# Fitting a minibinder to a DUF3060 protein

A lone tyrosine stands among the mostly small and polar residues of the binding site on the DUF3060 domain-containing protein from *Pseudoleptotrichia goodfellowii*. An 86-residue minibinder lays two helices across these strands and loops. All complexes described here are models, and all binding outcomes are predicted from them rather than measured.

Target sequence: MFPTVISILMHKIRKQKTAVKKAKSTKGKKIVINGASITKTVTLNGESLEITGASNHITVKGNVSSLTVNGADNTVTLDSVSSINVYGTSNKIYYKTAPSKSGKPSISVTGADSTVSKR

Starting binder sequence: EPPAKYELRLTVTLKSGKTYLIRARLLEGNVVELRVNDRVYTSIAEGVETRDEFIAAVMRVFVNNYRSEPELMDAFFKEALKVMRQ

Folding the sequences together gives this model.
């Protein structure tokens, strides 16, 4: 039986949880979603999220410290997020708010036709 | 030797004129092999059943190895999207 992407992800999550909970440290856990045409809703509480792939539709509830999107034709809808980084083509990112006073996250968009919009 | 179930071949040229030959295939055991010029990377990608899922798995291997090269990543994603839309 070969290790799976799921097994690698669970190992990373366990290590990050242990480090975060040990000393009131900043939340450093990273959740990874990799695929094509995934439709999924996740709930986060301060984790970072990395989405890599194509034509995924991800809804994120709760508070996200950092979103990174790498790919093509992904749509990501967020509640609260501190930082958004988008690489690739034709990705659409929507957020409601950010913890800063302005209510805006830091935003970096590289590539073509990707957008980040407040809802 | 039988051909790979899925294969991706791209040539990516940066604004500088530098050219990257990118070849990926799905090998036995759900192994994604990515070759970028003379460099070879492998990773296990479970649950790959379609061409688009294979391309997404290749995207992950590419990102894991070329995250610090944003121009190359952008060019790769543009070409990979063209293949998916064929």
């Amino acid at each position: 039986m070969f290790p799976t992407v799921i097994s690698i992800l669970m190992h990373k999550i366990r290590k990050q949880k242990t480090a975060v909970k040990k000393a009131k440290s900043t939340k450093g856990k990273k959740i990874v979603i990799n695929g094509a045409s995934i439709t999924k809703t996740v709930t986060l509480n301060g984790e970072s999220l990395e989405i890599t792939g194509a034509s995924n539709h991800i809804t994120v509830k709760g508070n996200v410290s950092s979103l990174t999107v790498n790919g093509a034709d992904n749509t990501v809808t967020l509640d609260s997020v501190s930082s958004i980084n988008v690489y690739g083509t034709s990705n659409k990112i929507y957020y409601k708010t950010a913890p800063s006073k302005s209510g805006k996250p830091s935003i970096s968009v590289t590539g073509a036709d990707s957008t980040v919009s407040k809802r | 030797e039988p051909p790979a179930k899925y294969e991706l071949r791209l040539t990516v040229t940066l604004k500088s004129g530098k050219t990257y030959l990118i070849r990926a295939r799905l090998l036995e055991g759900n192994v994604v092999e990515l070759r970028v010029n003379d460099r070879v990377y492998t990773s296990i990608a479970e649950g790959v059943e379609t061409r688009d899922e294979f391309i997404a798995a290749v995207m992950r291997v590419f990102v894991n190895n070329y995250r610090s090269e944003p121009e190359l990543m952008d060019a790769f994603f543009k070409e990979a999207l063209k293949v998916m839309r064929q």

Each variant makes substitutions in the running best binder, initially the starting design.

## Variant 1

Asp52→Asn alters a first-helix residue that grazes target Ala36. In the second helix, Phe77→Tyr changes a ring resting on target Asn70, Gly71 and Gly88, and Leu81→Glu replaces a contact with target Ala72 and Asp73.

Predicted affinity decreases sharply, and no reliable binding pose emerges. Glutamate may repel target Asp73, and the added hydroxyl may be costly to bury, but the effects cannot be separated.

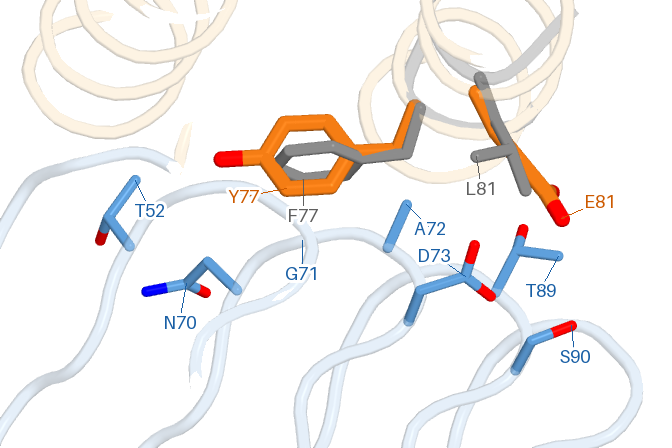
Phe77→Tyr and Leu81→Glu near target Asn70, Gly71 and Asp73, with old side chains gray, new ones orange and target residues blue. Only one of the repeated predictions is pictured each time, with dashes for its possible hydrogen bonds; only those that persist from model to model count as bonds in the text.

## Variant 2

Met59→Ile changes a first-helix residue lying against target Gly53 and Ala54. The substitution is predicted to weaken binding.

Isoleucine meets target Thr52 and Asn70 instead, and the binder shifts. Its Ala56 finds new contacts but loses those with target Gly35 and Ala36, along with a backbone hydrogen bond to target Asn34. Flexible methionine probably fits this surface better than a side chain branched near the backbone.

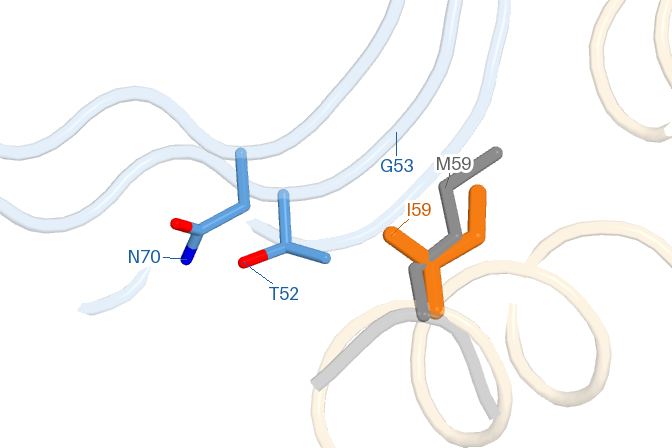
Met59→Ile beside target Thr52, Gly53 and Asn70.

## Variant 3

Phe77→Gly removes the ring covering target Asn70, Gly71 and Gly88, while Leu81→Asn puts an amide beside target Ala72 and Asp73. The pair is predicted to destabilize the complex severely.

The binder cannot be placed with confidence. Lost nonpolar surface is a likely cause, and glycine may also loosen the helix.

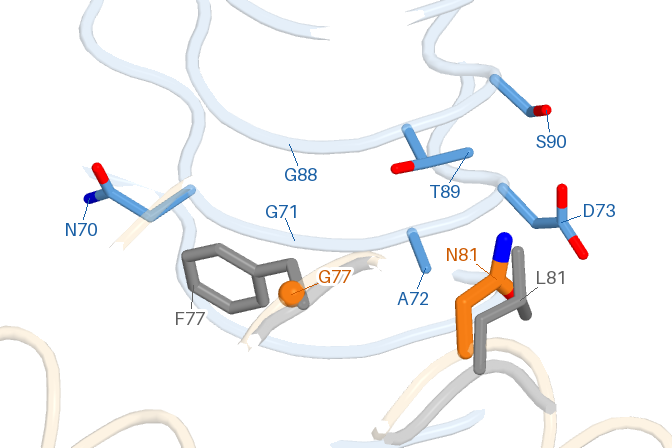
Phe77→Gly and Leu81→Asn near target Gly71, Ala72, Asp73 and Gly88.

## Variant 4

Glu46→Asp shortens a loop residue with no lasting target contact, and Phe77→Asp replaces the ring over target Gly71 and Gly88. The variant greatly underperforms in silico.

Its orientation is uncertain. The likelier culprit is the carboxylate at position 77, which would have to shed water without a compensating charge.

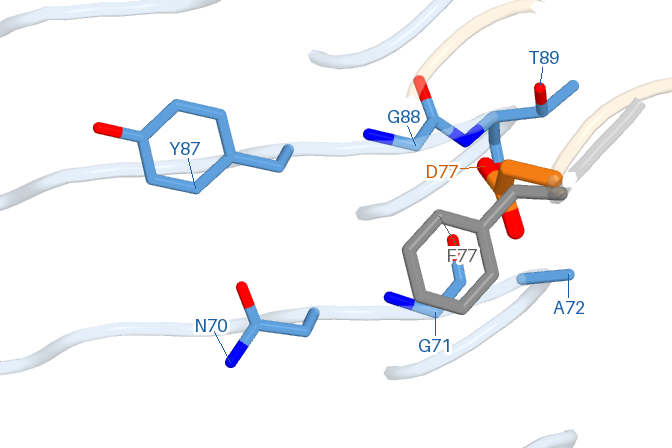
Phe77→Asp near target Asn70, Gly71 and Gly88.

## Variant 5

Ala56→Asn enlarges a first-helix residue that nestles against target Gly35 and Ala36 and makes a backbone hydrogen bond to target Asn34. Predicted affinity decreases steeply.

No dependable pose remains. The helix probably approaches too closely here to accommodate a larger, polar side chain.

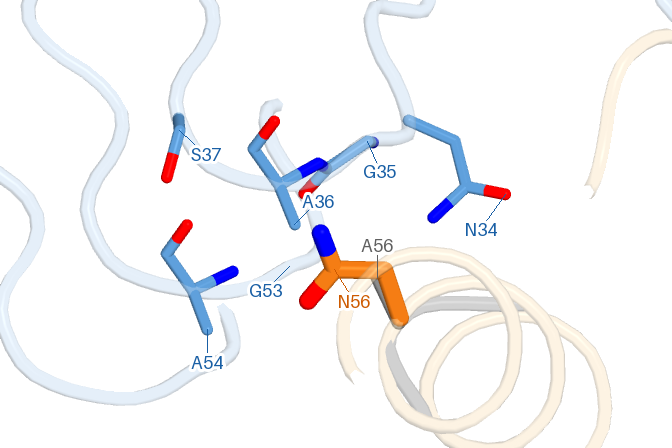
Ala56→Asn beside target Asn34, Gly35 and Ala36.

## Variant 6

Asp74→Glu lengthens a second-helix residue touching target Gly111. This is predicted to diminish binding.

The new contacts are unresolved. Since the charge is unchanged, the extra length may be hard to fit.

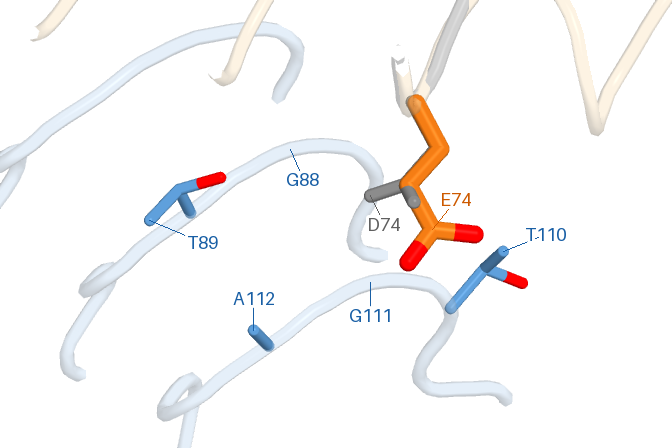
Asp74→Glu near target Thr110, Gly111 and Ala112.

## Variant 7

Arg67→Gln, in a loop, and Arg85→Lys, in the second helix, alter residues forming salt bridges with target Glu50 and Asp73, respectively. Together they are predicted to weaken binding.

The model gives no trustworthy placement. Glutamine gives up the positive charge and lysine has less reach, so either bridge could suffer.

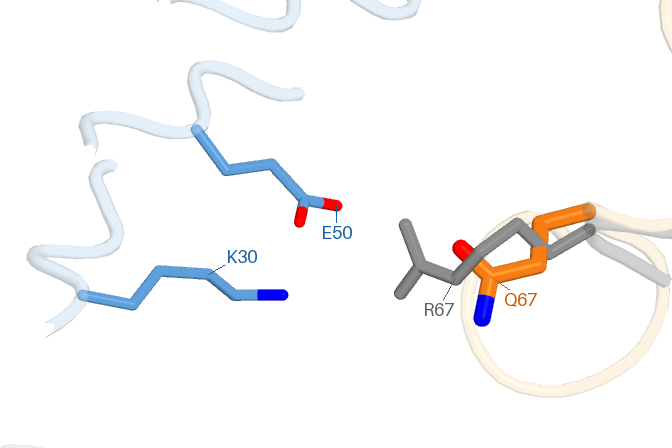
Arg67→Gln near target Lys30 and Glu50.

## Variant 8

Glu46→Asn changes the loop residue outside the interface, while Val63→Ile enlarges a first-helix contact with target Asn70. The variant underperforms in silico.

Its binding geometry is unclear. Isoleucine may crowd the target, although an effect of the loop substitution cannot be excluded.

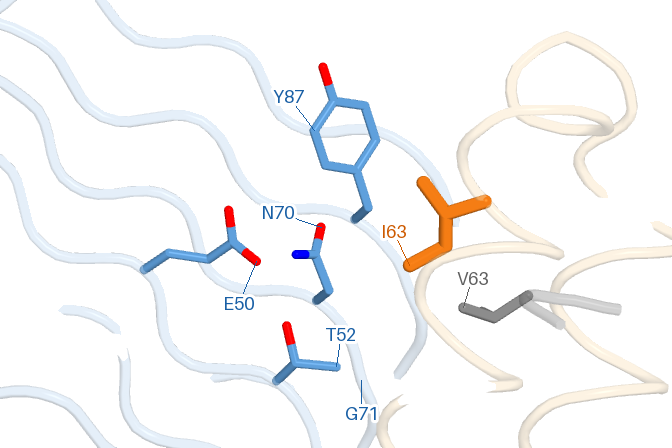
Val63→Ile near target Thr52, Asn70 and Tyr87.

## Variant 9

Met59→Thr shortens the side chain on target Gly53 and Ala54, and Asp74→Thr changes the one on target Gly111. Predicted affinity decreases.

No convincing pose is found. Threonine branches near the backbone like isoleucine and may suit position 59 poorly for the same reason, but either substitution could be responsible.

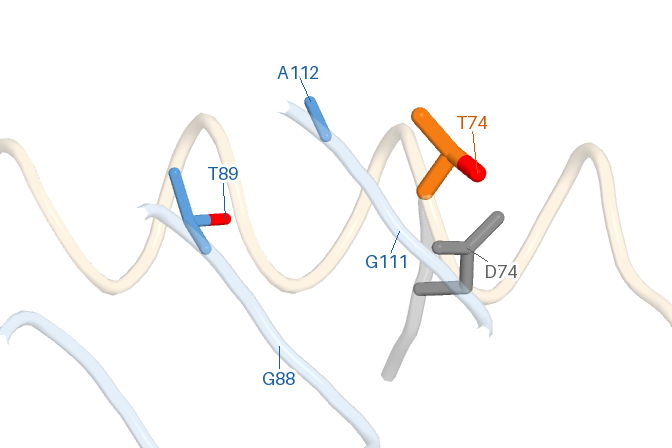
Asp74→Thr near target Gly88, Thr89 and Gly111.

## Variant 10

Arg60→Val replaces a first-helix contact with target Asn34. It comes with Ser43→Asp in a strand and Asn64→Glu in the first helix, where neither original residue consistently touches the target. Predicted affinity increases, and this becomes the running best.

Valine contacts both Asn34 and Thr52 of the target, while the new acids make no persistent contact. As the binder shifts, its Phe77 gains target Tyr87 and its Ala56 loses the backbone hydrogen bond. Compact packing may help, as may a more negative charge facing a lysine-rich target.

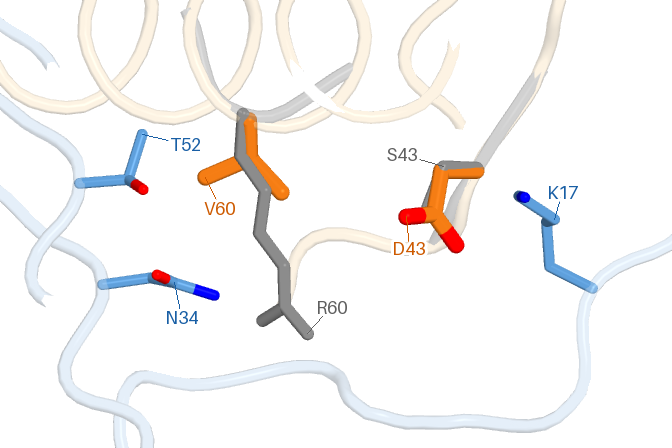
Arg60→Val and Ser43→Asp with target Lys17, Asn34 and Thr52.

## Variant 11

Thr42→Pro alters a strand residue lacking stable target contacts. Phe77→Ala removes the ring on target Asn70, Gly71, Tyr87 and Gly88, and Leu81→Arg replaces the leucine on target Ala72, Asp73 and Thr89. The combination is predicted to diminish binding greatly.

The pose is undefined. Possible attraction between arginine and target Asp73 apparently cannot offset the lost packing, and proline may distort the strand.

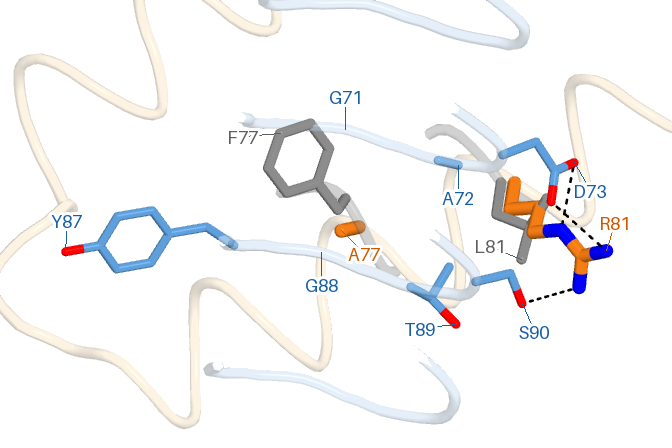
Phe77→Ala and Leu81→Arg near target Gly71, Asp73 and Tyr87.

## Variant 12

Asp43→Lys reverses a charge with no regular target partner. Arg67→Tyr replaces the residue that pairs with target Glu50 while lying near the like-charged target Lys30. The variant is predicted to destabilize the complex markedly.

Lysine finds no stable partner, tyrosine only brushes target Thr110, and binder Asp74 leaves target Gly111. Losing the salt bridge plausibly outweighs any relief of repulsion, and the charge reversal may add to the cost.

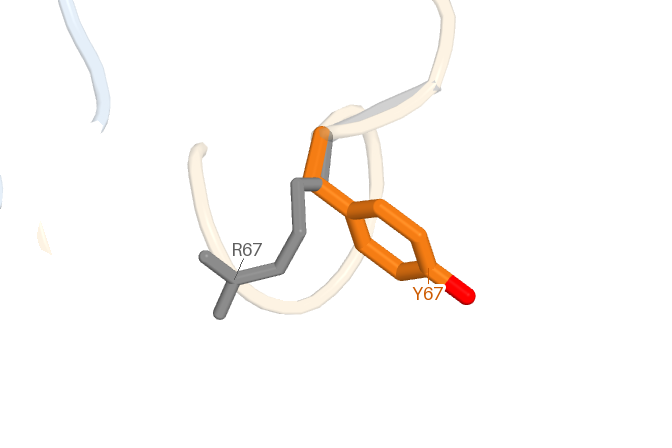
Arg67→Tyr, with no target residue near enough to be shown.

## Variant 13

Asp52→Ser changes the glancing contact with target Ala36. Phe77→Trp enlarges the ring beside target Gly71 and Tyr87, and Leu81→Ile reshapes the contact with target Ala72, Asp73 and Thr89. The variant underperforms in silico by a wide margin.

No reliable arrangement emerges. Both second-helix replacements remain hydrophobic, which suggests that shape matters too.

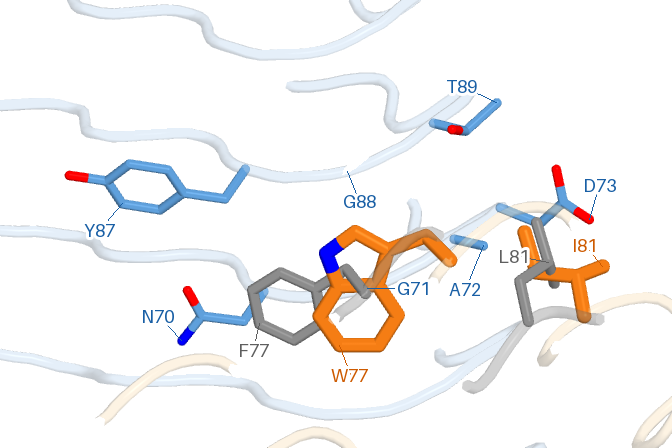
Phe77→Trp and Leu81→Ile near target Gly71, Ala72, Asp73 and Tyr87.

## Variant 14

Asp43→Asn neutralizes a strand residue that has no sustained target contact. Predicted affinity decreases.

In the shifted pose, asparagine just reaches target Lys17. Because the side chains are similar in size, aspartate may contribute through longer-range attraction to this basic stretch of the target.

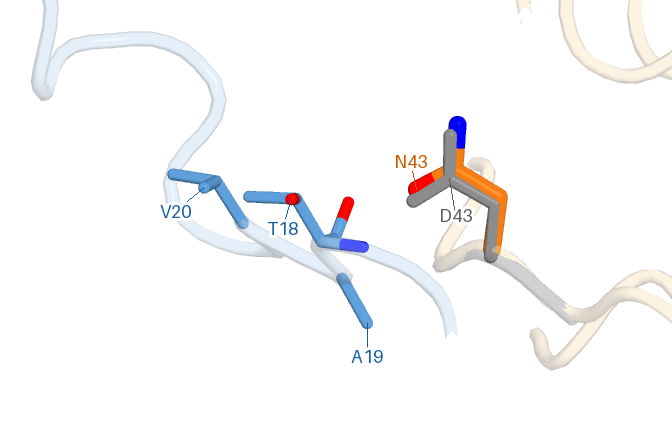
Asp43→Asn near target Thr18, Ala19 and Val20.

## Variant 15

Met73→Arg and Asp74→Ala change second-helix neighbors that touch target Tyr87 and Gly111, respectively. The pair is predicted to strengthen binding and joins the running best.

Arginine keeps the contact with target Tyr87, alanine settles on target Thr110, and binder Pro70 now meets the tyrosine too. Arginine can lie along an aromatic ring, and small, helix-favoring alanine may allow a closer approach. Either could explain the gain.

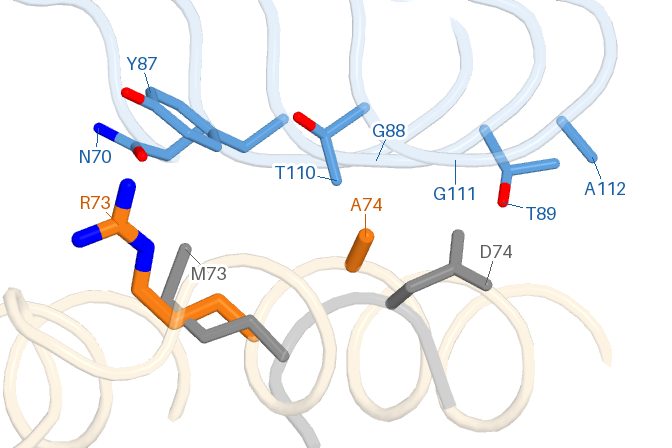
Met73→Arg and Asp74→Ala near target Asn70, Tyr87, Thr110 and Gly111.

## Variant 16

Phe76→Met replaces a second-helix ring that makes no lasting contact with the target. It is predicted to boost binding and is carried forward.

Methionine also stays off the target, so direct contacts do not explain the gain. The pose shifts, perhaps through repacking within the binder.

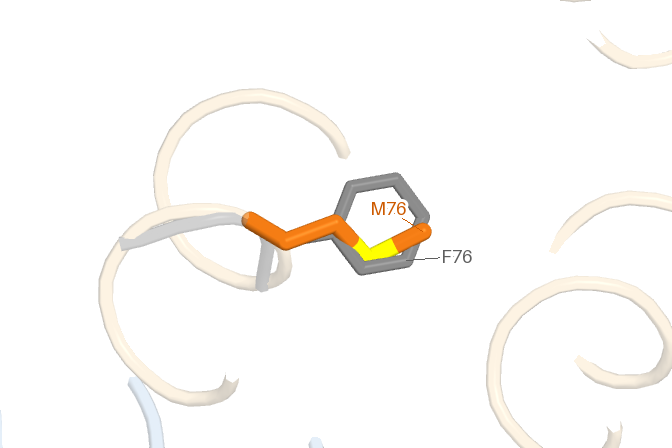
Phe76→Met, with no target residue close enough to appear.

## Variant 17

Met59→Phe changes the residue now on target Gly53 and Gly71. Phe77→Ile replaces the ring on target Asn70, Gly71, Tyr87 and Gly88, and Lys78→Glu reverses a charge against target Thr89. Predicted affinity decreases substantially.

The new phenylalanine retains both glycine contacts, but isoleucine trades target Tyr87 for Ala72, and glutamate only skims target Thr89 and Ala112. Binder Leu81 also loses target Asp73. Poorer seating of the second helix is a plausible cause.

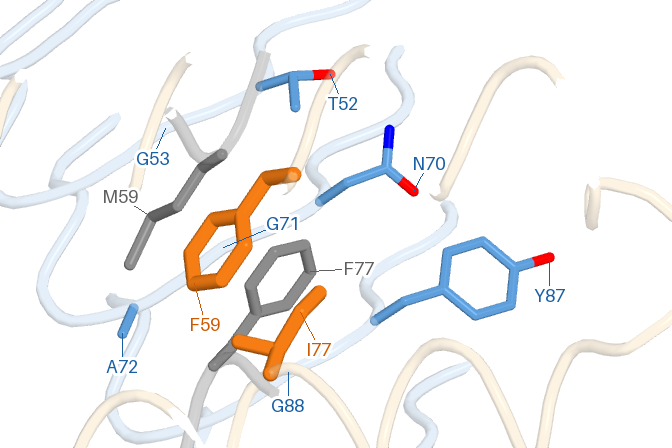
Met59→Phe and Phe77→Ile near target Gly53, Gly71 and Tyr87.

## Variant 18

Pro70→Leu replaces a residue early in the second helix that leans on target Tyr87. It is predicted to weaken binding considerably.

Leucine still touches the tyrosine in a shifted pose, so the contacts offer little explanation. Proline's rigid ring may help set the local backbone geometry.

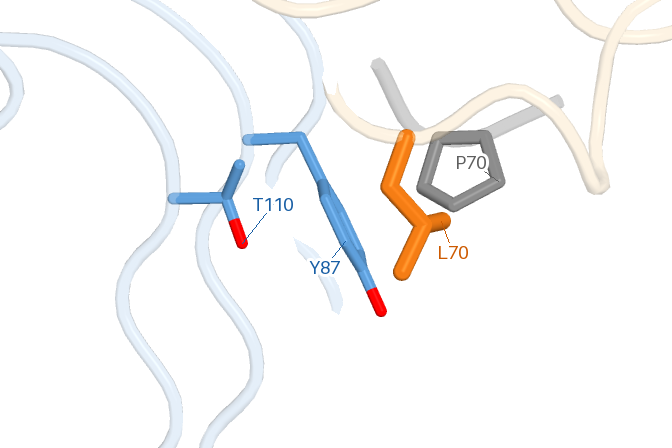
Pro70→Leu beside target Tyr87 and Thr110.

## Variant 19

Ser16→Asp alters a loop residue without a steady target partner, and Arg85→Lys changes the residue bridging to target Asp73. Predicted affinity is essentially unchanged, and the running best stays as it is.

Aspartate gains no lasting contact, and lysine scarcely reaches target Asp73. Unless the substitutions offset each other, this bridge seems to matter little, pointing to binder Arg67 as the larger loss in variant 7.

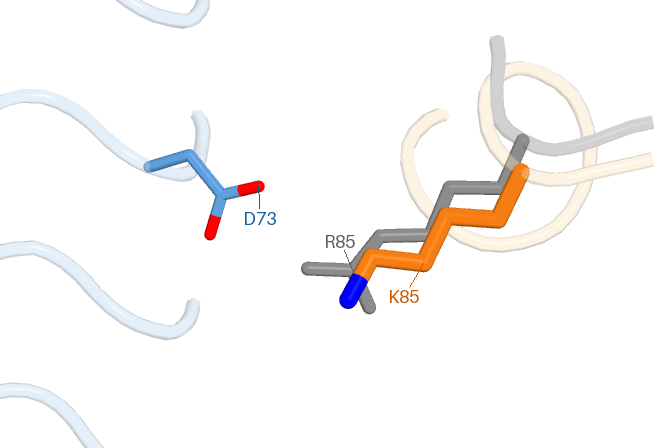
Arg85→Lys beside target Asp73.

## The final design

Variant 16 is the overall best and far outperforms the start in silico, with a confidently modelled interface. It carries Ser43→Asp, Arg60→Val, Asn64→Glu, Met73→Arg, Asp74→Ala and Phe76→Met.

Final binder sequence: EPPAKYELRLTVTLKSGKTYLIRARLLEGNVVELRVNDRVYTDIAEGVETRDEFIAAVMVVFVENYRSEPELRAAMFKEALKVMRQ

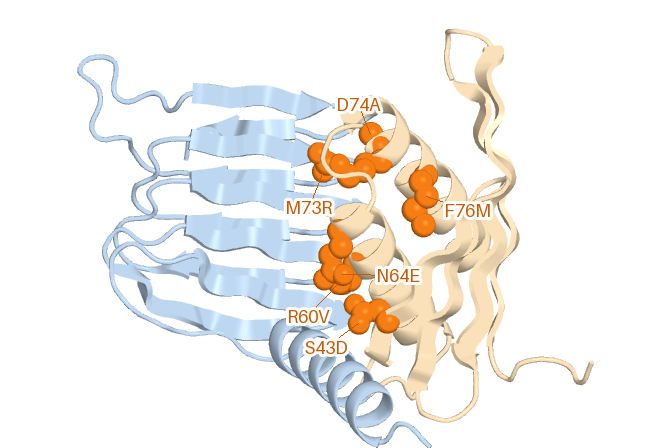
The final complex, with the target pale blue, the binder pale orange and side chains that differ from the start as orange spheres.

## What this target wants

The predictions favor closely fitted nonpolar side chains over the target's small residues. On the binder's first helix, these are tiny Ala56 against target Gly35 and Ala36, flexible Met59 over target Gly53 and Gly71, and compact valines at 60 and 63.

On the second helix, they favor Phe77 across target Asn70, Gly71, Tyr87 and Gly88, with Leu81 alongside. Every variant replacing that phenylalanine fares far worse computationally, though none changes it alone. Binder Pro70 and Arg73 also contact target Tyr87, the arginine hydrogen-bonding to target Asn70, while a small residue at 74 meets target Thr110.

Around this core, the models favor a positive residue at binder position 67 for target Glu50, an acid at 43 and methionine at 76. They argue against extra bulk at 56, early branching at 59, replacing the proline at 70, and polar or reshaped side chains at 77 and 81.